# Swaps in a minibinder against a rubrerythrin diiron-binding domain

The target was a rubrerythrin diiron-binding domain-containing protein, possibly just one domain of it, from unclassified Elusimicrobiota. The binding site was a mostly helical surface with hydrophobic side chains among polar and charged ones.

Target sequence: MNKADLAQVKEYFKLLSAVETAVGSFYEVCAAYWPEEEVWPALAVEEKRHSETVLAMLACIEAAPENFRLPAPLKGVKALTLFIEGIETNKIKVRSSAYRKLNALAVSADIEKSLIESGYEKLVETADKEYRMALEGILQDNERHEASLSGRLATLKIIK

Starting minibinder, 89 residues: GLIEELRERAEPVMPEKVALEAEDPESASLYAFALKTEIQSIMDEVLAKMEEENERLDELIERIREVFLEASTPRELQREIRALFEEYS

Predicted structure:
């Protein structure tokens, strides 16, 4: 990976780490506002860990850039920036009591679906095992998070 | 009315996100999340206006009922009720 590509990747992964931090912060706000709901506290902890994992993946790239290839320019900076802004707006809505629990669960499910569809696995090409294990961990977690939230949402919609 | 206000405020935001999606289709879900959030904010504001209008109406109705307790003639009723309509207009 050349110097220009590495600079692009570094900025993008820092932004991804900020995304994961914002997601974790949103789940913390929901957990505090609805303490009876068990879904949010564990999710908050895991997303904070994902923020650290993304930085560890970047550290793998920086330690041995020759083992990584950027297959296409990273186009998602604007999208990730808008995503973070949307998360912050939703945190305000929860804190101001503008949302019912069902609204916050729907937003949470949308957040996880958006993370899954953002294509973390397509960002760089590598055979580096440490990077690939970290990536696989995040991908598996995001699938589990989305399933948990969608399941809880479906259960509450049936009862209403 | 309020439905038209909702439409007028929401309409400009939709083409903006569609254009972003067209340039970056792989981020479609992220742009959709942002669009949903913006529209939700507009809906919340319009709902708050609806609630404010209902509160004003309830207040006016109660004050007219108070006039019923105090006014004894059609002329007094007309005078006092017209004054309330002017105040709330």
């Amino acid at each position: 990976m050349n110097k220009a590509d590495l600079a692009q990747v570094k900025e993008y992964f820092k932004l991804l780490s900020a995304v994961e931090t914002a997601v974790g912060s949103f789940y913390e706000v929901c957990a505090a506002y609805w303490p009876e709901e068990e879904v949010w506290p564990a999710l908050a902890v895991e997303e904070k860990r994902h923020s650290e994992t993304v930085l560890a993946m970047l550290a793998c790239i920086e330690a041995a850039p020759e083992n990584f290839r950027l297959p296409a320019p990273l186009k998602g900076v604007k999208a990730l920036t808008l995503f973070i802004e949307g998360i912050e707006t939703n945190k305000i809505k929860v804190r101001s009591s503008a949302y019912r629990k069902l609204n916050a669960l729907a937003v949470s499910a949308d957040i996880e679906k958006s993370l899954i569809e953002s294509g973390y696995e397509k960002l760089v090409e590598t055979a580096d095992k440490e990077y690939r294990m970290a990536l696989e961990g995040i991908l598996q977690d995001n699938e589990r998070h989305e399933a948990s939230l969608s399941g809880r949402l479906a259960t509450l919609k049936i009862i209403k | 009315g309020l439905i038209e206000e909702l439409r007028e405020r929401a309409e400009p935001v939709m083409p903006e996100k569609v254009a972003l999606e067209a340039e970056d289709p792989e981020s479609a879900s992220l742009y959709a999340f942002a669009l949903k959030t913006e529209i939700q904010s507009i809906m919340d504001e319009v709902l708050a206006k609806m609630e404010e209008e209902n509160e004003r109406l309830d207040e006016l109705i109660e004050r007219i009922r108070e006039v019923f307790l105090e006014a004894s003639t059609p002329r007094e009723l007309q005078r006092e009720i017209r004054a309330l309509f002017e105040e709330y207009s």

The structures and outcomes here all came from computation, with no affinity measured. A script chose the swaps, which always refer to binder residues, and each round was built on and compared with the best design so far.

## Round 1: E26K/F33W/A34K/D44V

E26K/F33W/A34K/D44V was a far poorer predicted binder and had no reliable pose. In the starting design, helix 2 supplied most of the interface, with F33 nestled among target F83, G86, I87, V107, D110 and I111. Tryptophan may have been too large there. A34K also put a charge beside target L82, and D44V removed the partner of target K93, so the cause was unclear.

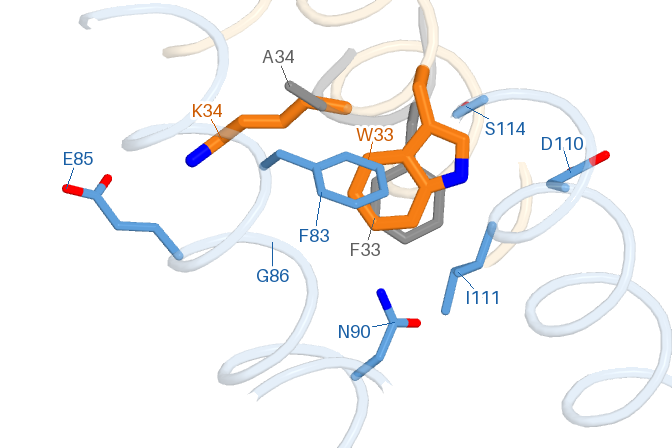
F33W and A34K near target F83, G86 and D110, with old side chains gray, new ones orange and target residues blue. Each close-up shows one of several predicted models, with close polar atoms joined by dashes; the text follows the consensus of the predictions, so the two can differ.

## Round 2: E23R/Y31F/F33Y

Predicted binding was much weaker with E23R/Y31F/F33Y, and no placement could be trusted. Binder E23 had only grazed target K75, while Y31 had rested on target A79 and L82. The aromatic swaps merely removed one hydroxyl and added another, but the added one may have suited the largely nonpolar surroundings of position 33 poorly.

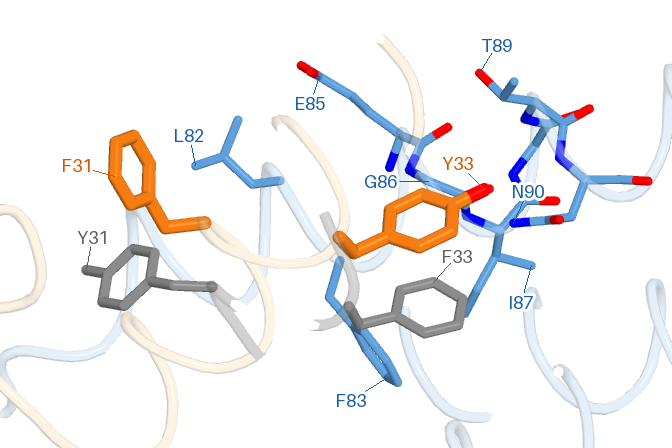
F33Y and Y31F laid onto the earlier design's pose, near target L82, F83 and I87.

## Round 3: K17Q/Y31F/F33R/D44E

K17Q/Y31F/F33R/D44E was predicted to bind far worse, again without a dependable pose. Binder K17 had lain against target L82, and D44E preserved the charge facing target K93. F33R was the harshest change chemically, since burying arginine among hydrophobic groups is usually costly.

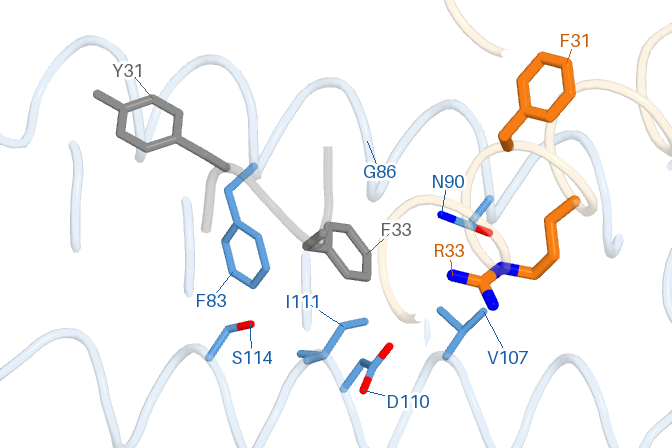
F33R and Y31F laid onto the earlier design's pose, near target F83, V107 and D110.

## Round 4: S27L/S29Y/K36R

S27L/S29Y/K36R was expected to hurt greatly. On the binder, loop residue L27 gained a firmer contact with target A79, and R36 kept the salt bridge to target D110. Y29 hydrogen-bonded to D110 but gave up serine's bonds to target S114 and E117. Binder D24 and A34 also lost touch with target K75 and L82, respectively, suggesting that the bulkier residues had shifted the fit.

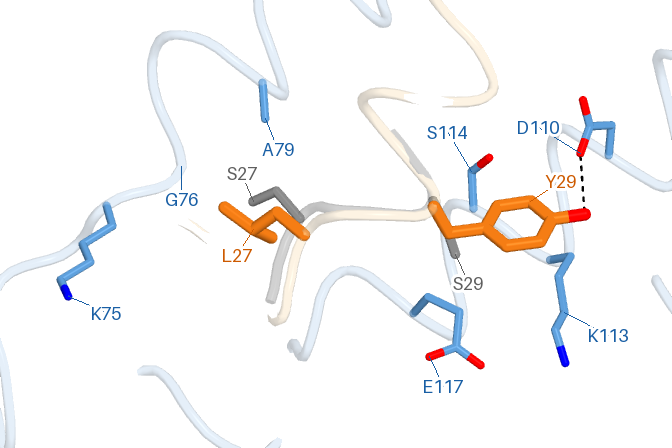
S29Y and S27L with target A79, D110, S114 and E117.

## Round 5: L20M/F33Y/S41D

L20M/F33Y/S41D made a much poorer predicted binder whose position was uncertain. Binder L20 had only brushed target K78 and L82, and S41 had hydrogen-bonded to target K93, a plausible partner for aspartate too. Suspicion fell on F33Y, shared with round 2, although it was not tested alone.

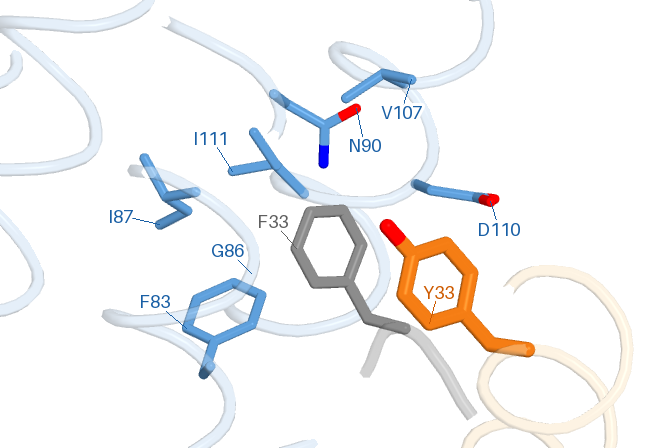
F33Y laid onto the earlier design's pose, among target F83, I87, N90 and I111.

## Round 6: L20E/D24Q/L30Y/F33I

With L20E/D24Q/L30Y/F33I, predicted binding was far weaker and no convincing complex emerged. Binder D24 had touched target K75, and L30 had sat against target A79, L80, F83 and S114. Isoleucine kept position 33 hydrophobic, but its branched shape may not have replaced a flat ring.

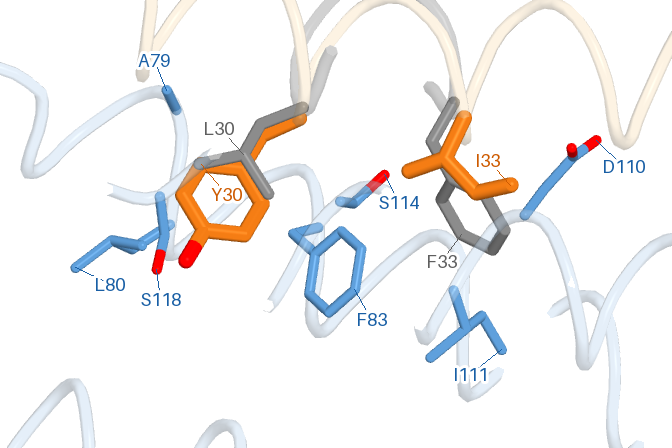
F33I and L30Y near target L80, F83, I111 and S114.

## Round 7: E23R/K36Y/T37N

E23R/K36Y/T37N was predicted to bind much worse. No reliable pose was found, even with binder F33 intact. K36Y removed the charge paired with target D110. T37N replaced a threonine that had both fitted against target G86 and T89 and hydrogen-bonded to target N90, a dual role that asparagine might not fill.

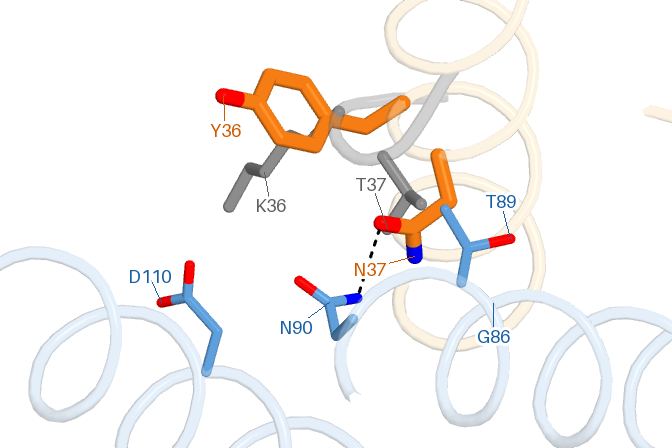
T37N and K36Y with target G86, T89, N90 and D110.

## Round 8: K17Y/Q40M/S41T/D58L

K17Y/Q40M/S41T/D58L was a better predicted binder and became the best design so far. The contacts did not explain why. Binder T41 kept the hydrogen bond to target K93, Y17 and M40 touched target L82 and Y99 more lightly than their predecessors, and L58 in helix 3 made no lasting contact. All four swaps were carried forward.

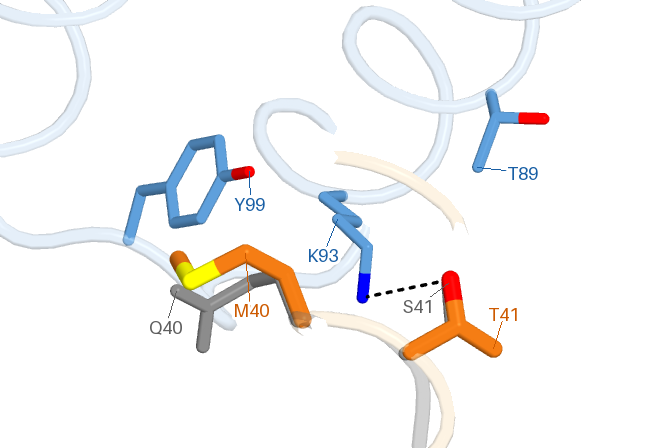
Q40M and S41T with target T89, K93 and Y99.

## Round 9: S27I/F33S/T41S

S27I/F33S/T41S left predicted binding far weaker and the pose unresolved. Binder S27 had been marginal to the interface, and T41S restored a serine that had already bonded to target K93. F33S was the likeliest cause, since a small polar side chain would leave the ring's space mostly empty.

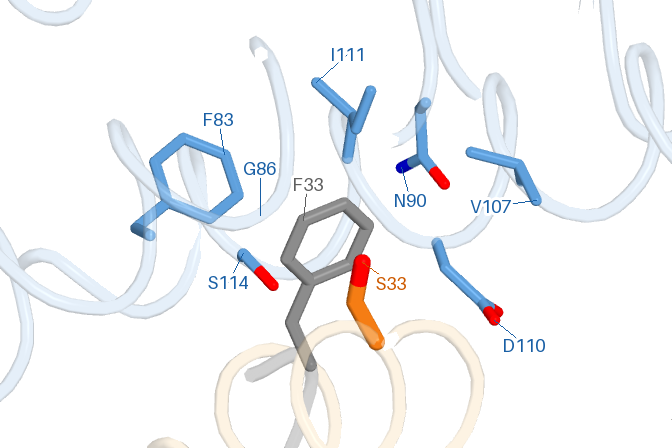
F33S near target F83, V107, D110 and I111.

## Round 10: S27Y/S29A/K36S/T41D

S27Y/S29A/K36S/T41D was expected to hurt badly. Binder Y27 gained a hydrogen bond to target Y12 and contact with target K75, G76 and A79, while D41 formed a salt bridge with target K93. However, A29 lost the hydrogen bonds to target S114 and E117, S36 no longer engaged target D110, and D24 came away from K75. These losses apparently outweighed the gains.

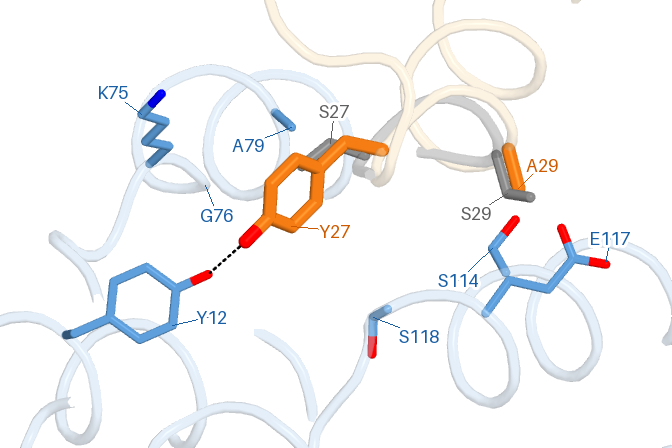
S27Y and S29A with target Y12, K75, S114 and E117.

## Round 11: L20Y/N54D/R75S

L20Y/N54D/R75S was predicted to bind far better, and all three swaps entered the best design so far. Where L20 in binder helix 1 had only skimmed target K78 and L82, tyrosine settled against both. Its broad ring plausibly suited the leucine and the hydrocarbon stem of the lysine. Binder positions 54 and 75 had no stable target contact before or after, making L20Y the likely, though unisolated, source of the gain.

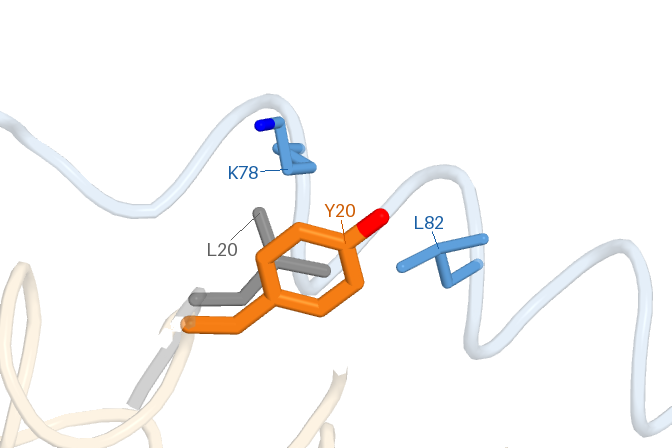
L20Y with target K78 and L82.

## Round 12: Y17H/L30M/F33Y/E66L

Y17H/L30M/F33Y/E66L was a far poorer predicted binder. Binder Y33 retained phenylalanine's neighbours and added a hydrogen bond to target N90. M30 traded target S118 for L80, H17 lost a faint contact with target L82, and L66 stayed clear of the target. These contacts did not account for so large a drop, though burying the new hydroxyl may have cost more than its bond returned.

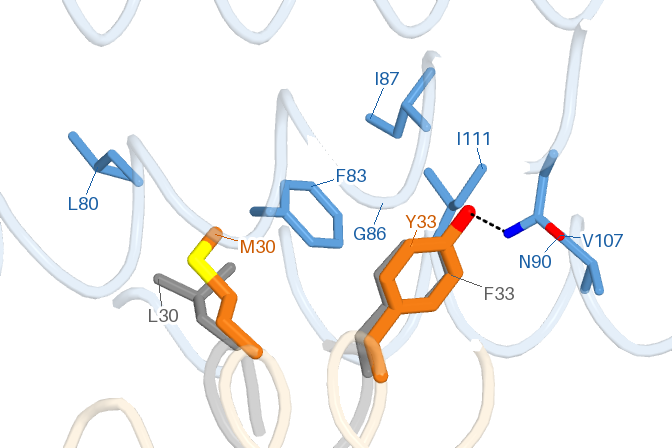
F33Y and L30M with target L80, F83, I87 and N90.

## Round 13: E26D/D44L/A83K/E86V

Predicted binding was essentially unchanged by E26D/D44L/A83K/E86V, which was not kept. The shorter binder D26 lost the salt bridge that E26 had by then formed with target K122. L44 leaned on target K93 instead of pairing with its charge, and the helix 4 swaps made no steady contact. Both salt bridges thus seemed dispensable, at least in this combination.

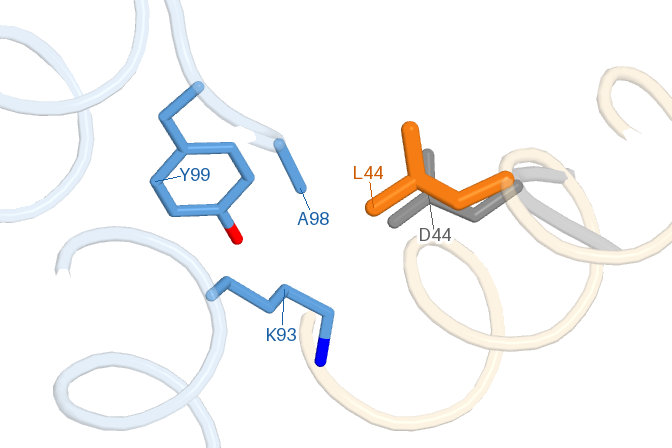
D44L with target K93, A98 and Y99.

## Round 14: L30Y/R65W/E66K/E70D

L30Y/R65W/E66K/E70D was predicted to bind about equally well, so the best design so far stood. Binder Y30 kept leucine's contacts, reached target L80 and hydrogen-bonded to target S118. In binder helix 3, W65 lay against target Y99 and N103, D70 grazed target K113, and K66 stayed out of contact. Binder M40 also reached target V107, while S29 exchanged its bond to target E117 for one to the backbone of target S114. The added contacts brought no net predicted benefit.

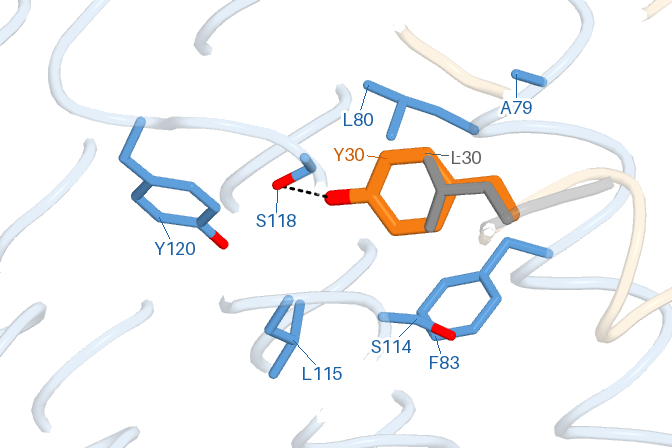
L30Y with target L80, F83, S114 and S118.

## Round 15: L30Y/F33N/M40L

L30Y/F33N/M40L was predicted to bind worse and was dropped. Binder Y30 made the same contacts as in round 14, which pointed toward the other swaps. N33 retained only target F83 from the ring's former neighbours, and L40 touched target Y99 more loosely than methionine had. Lost nonpolar packing probably explained the decline.

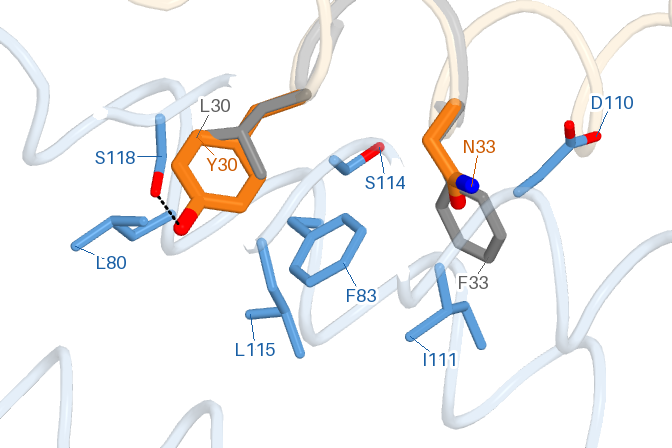
L30Y and F33N near target F83, I111, S114 and S118.

## The final design

The overall best was the round 11 design, carrying K17Y/L20Y/Q40M/S41T/N54D/D58L/R75S. It was a far better predicted binder than the start, with a confidently modelled interface.

Final sequence: GLIEELRERAEPVMPEYVAYEAEDPESASLYAFALKTEIMTIMDEVLAKMEEEDERLLELIERIREVFLEASTPSELQREIRALFEEYS

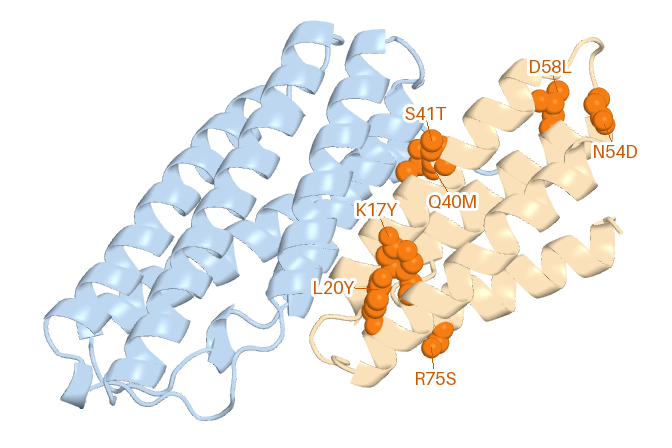
The final complex, with the target pale blue, the binder pale orange and side chains that differ from the start as orange spheres.

## What this target wants from a binder

The predictions favored phenylalanine at binder position 33, against target F83, I87, V107 and I111. Every variant replacing it was a poorer predicted binder, whether the substitute was larger, branched, polar or charged, although other swaps always came along. Beside it, binder L30, Y31 and A34 covered target A79, L82 and F83, and position 30 appeared to accept tyrosine too. An aromatic ring at binder position 20, over target K78 and L82, accompanied the largest predicted gain.

Around this core, the predictions favored keeping binder S29 for target S114 and E117, K36 for target D110 and T37 for target N90. The best design also placed binder M40 against target Y99 and had T41 hydrogen-bonded to target K93. The charges at binder positions 26 and 44 seemed more negotiable.

The changes to avoid, by these predictions, were replacing F33, disturbing its polar neighbours, and possibly adding bulk at position 27. Extra contacts elsewhere did not make up for such changes.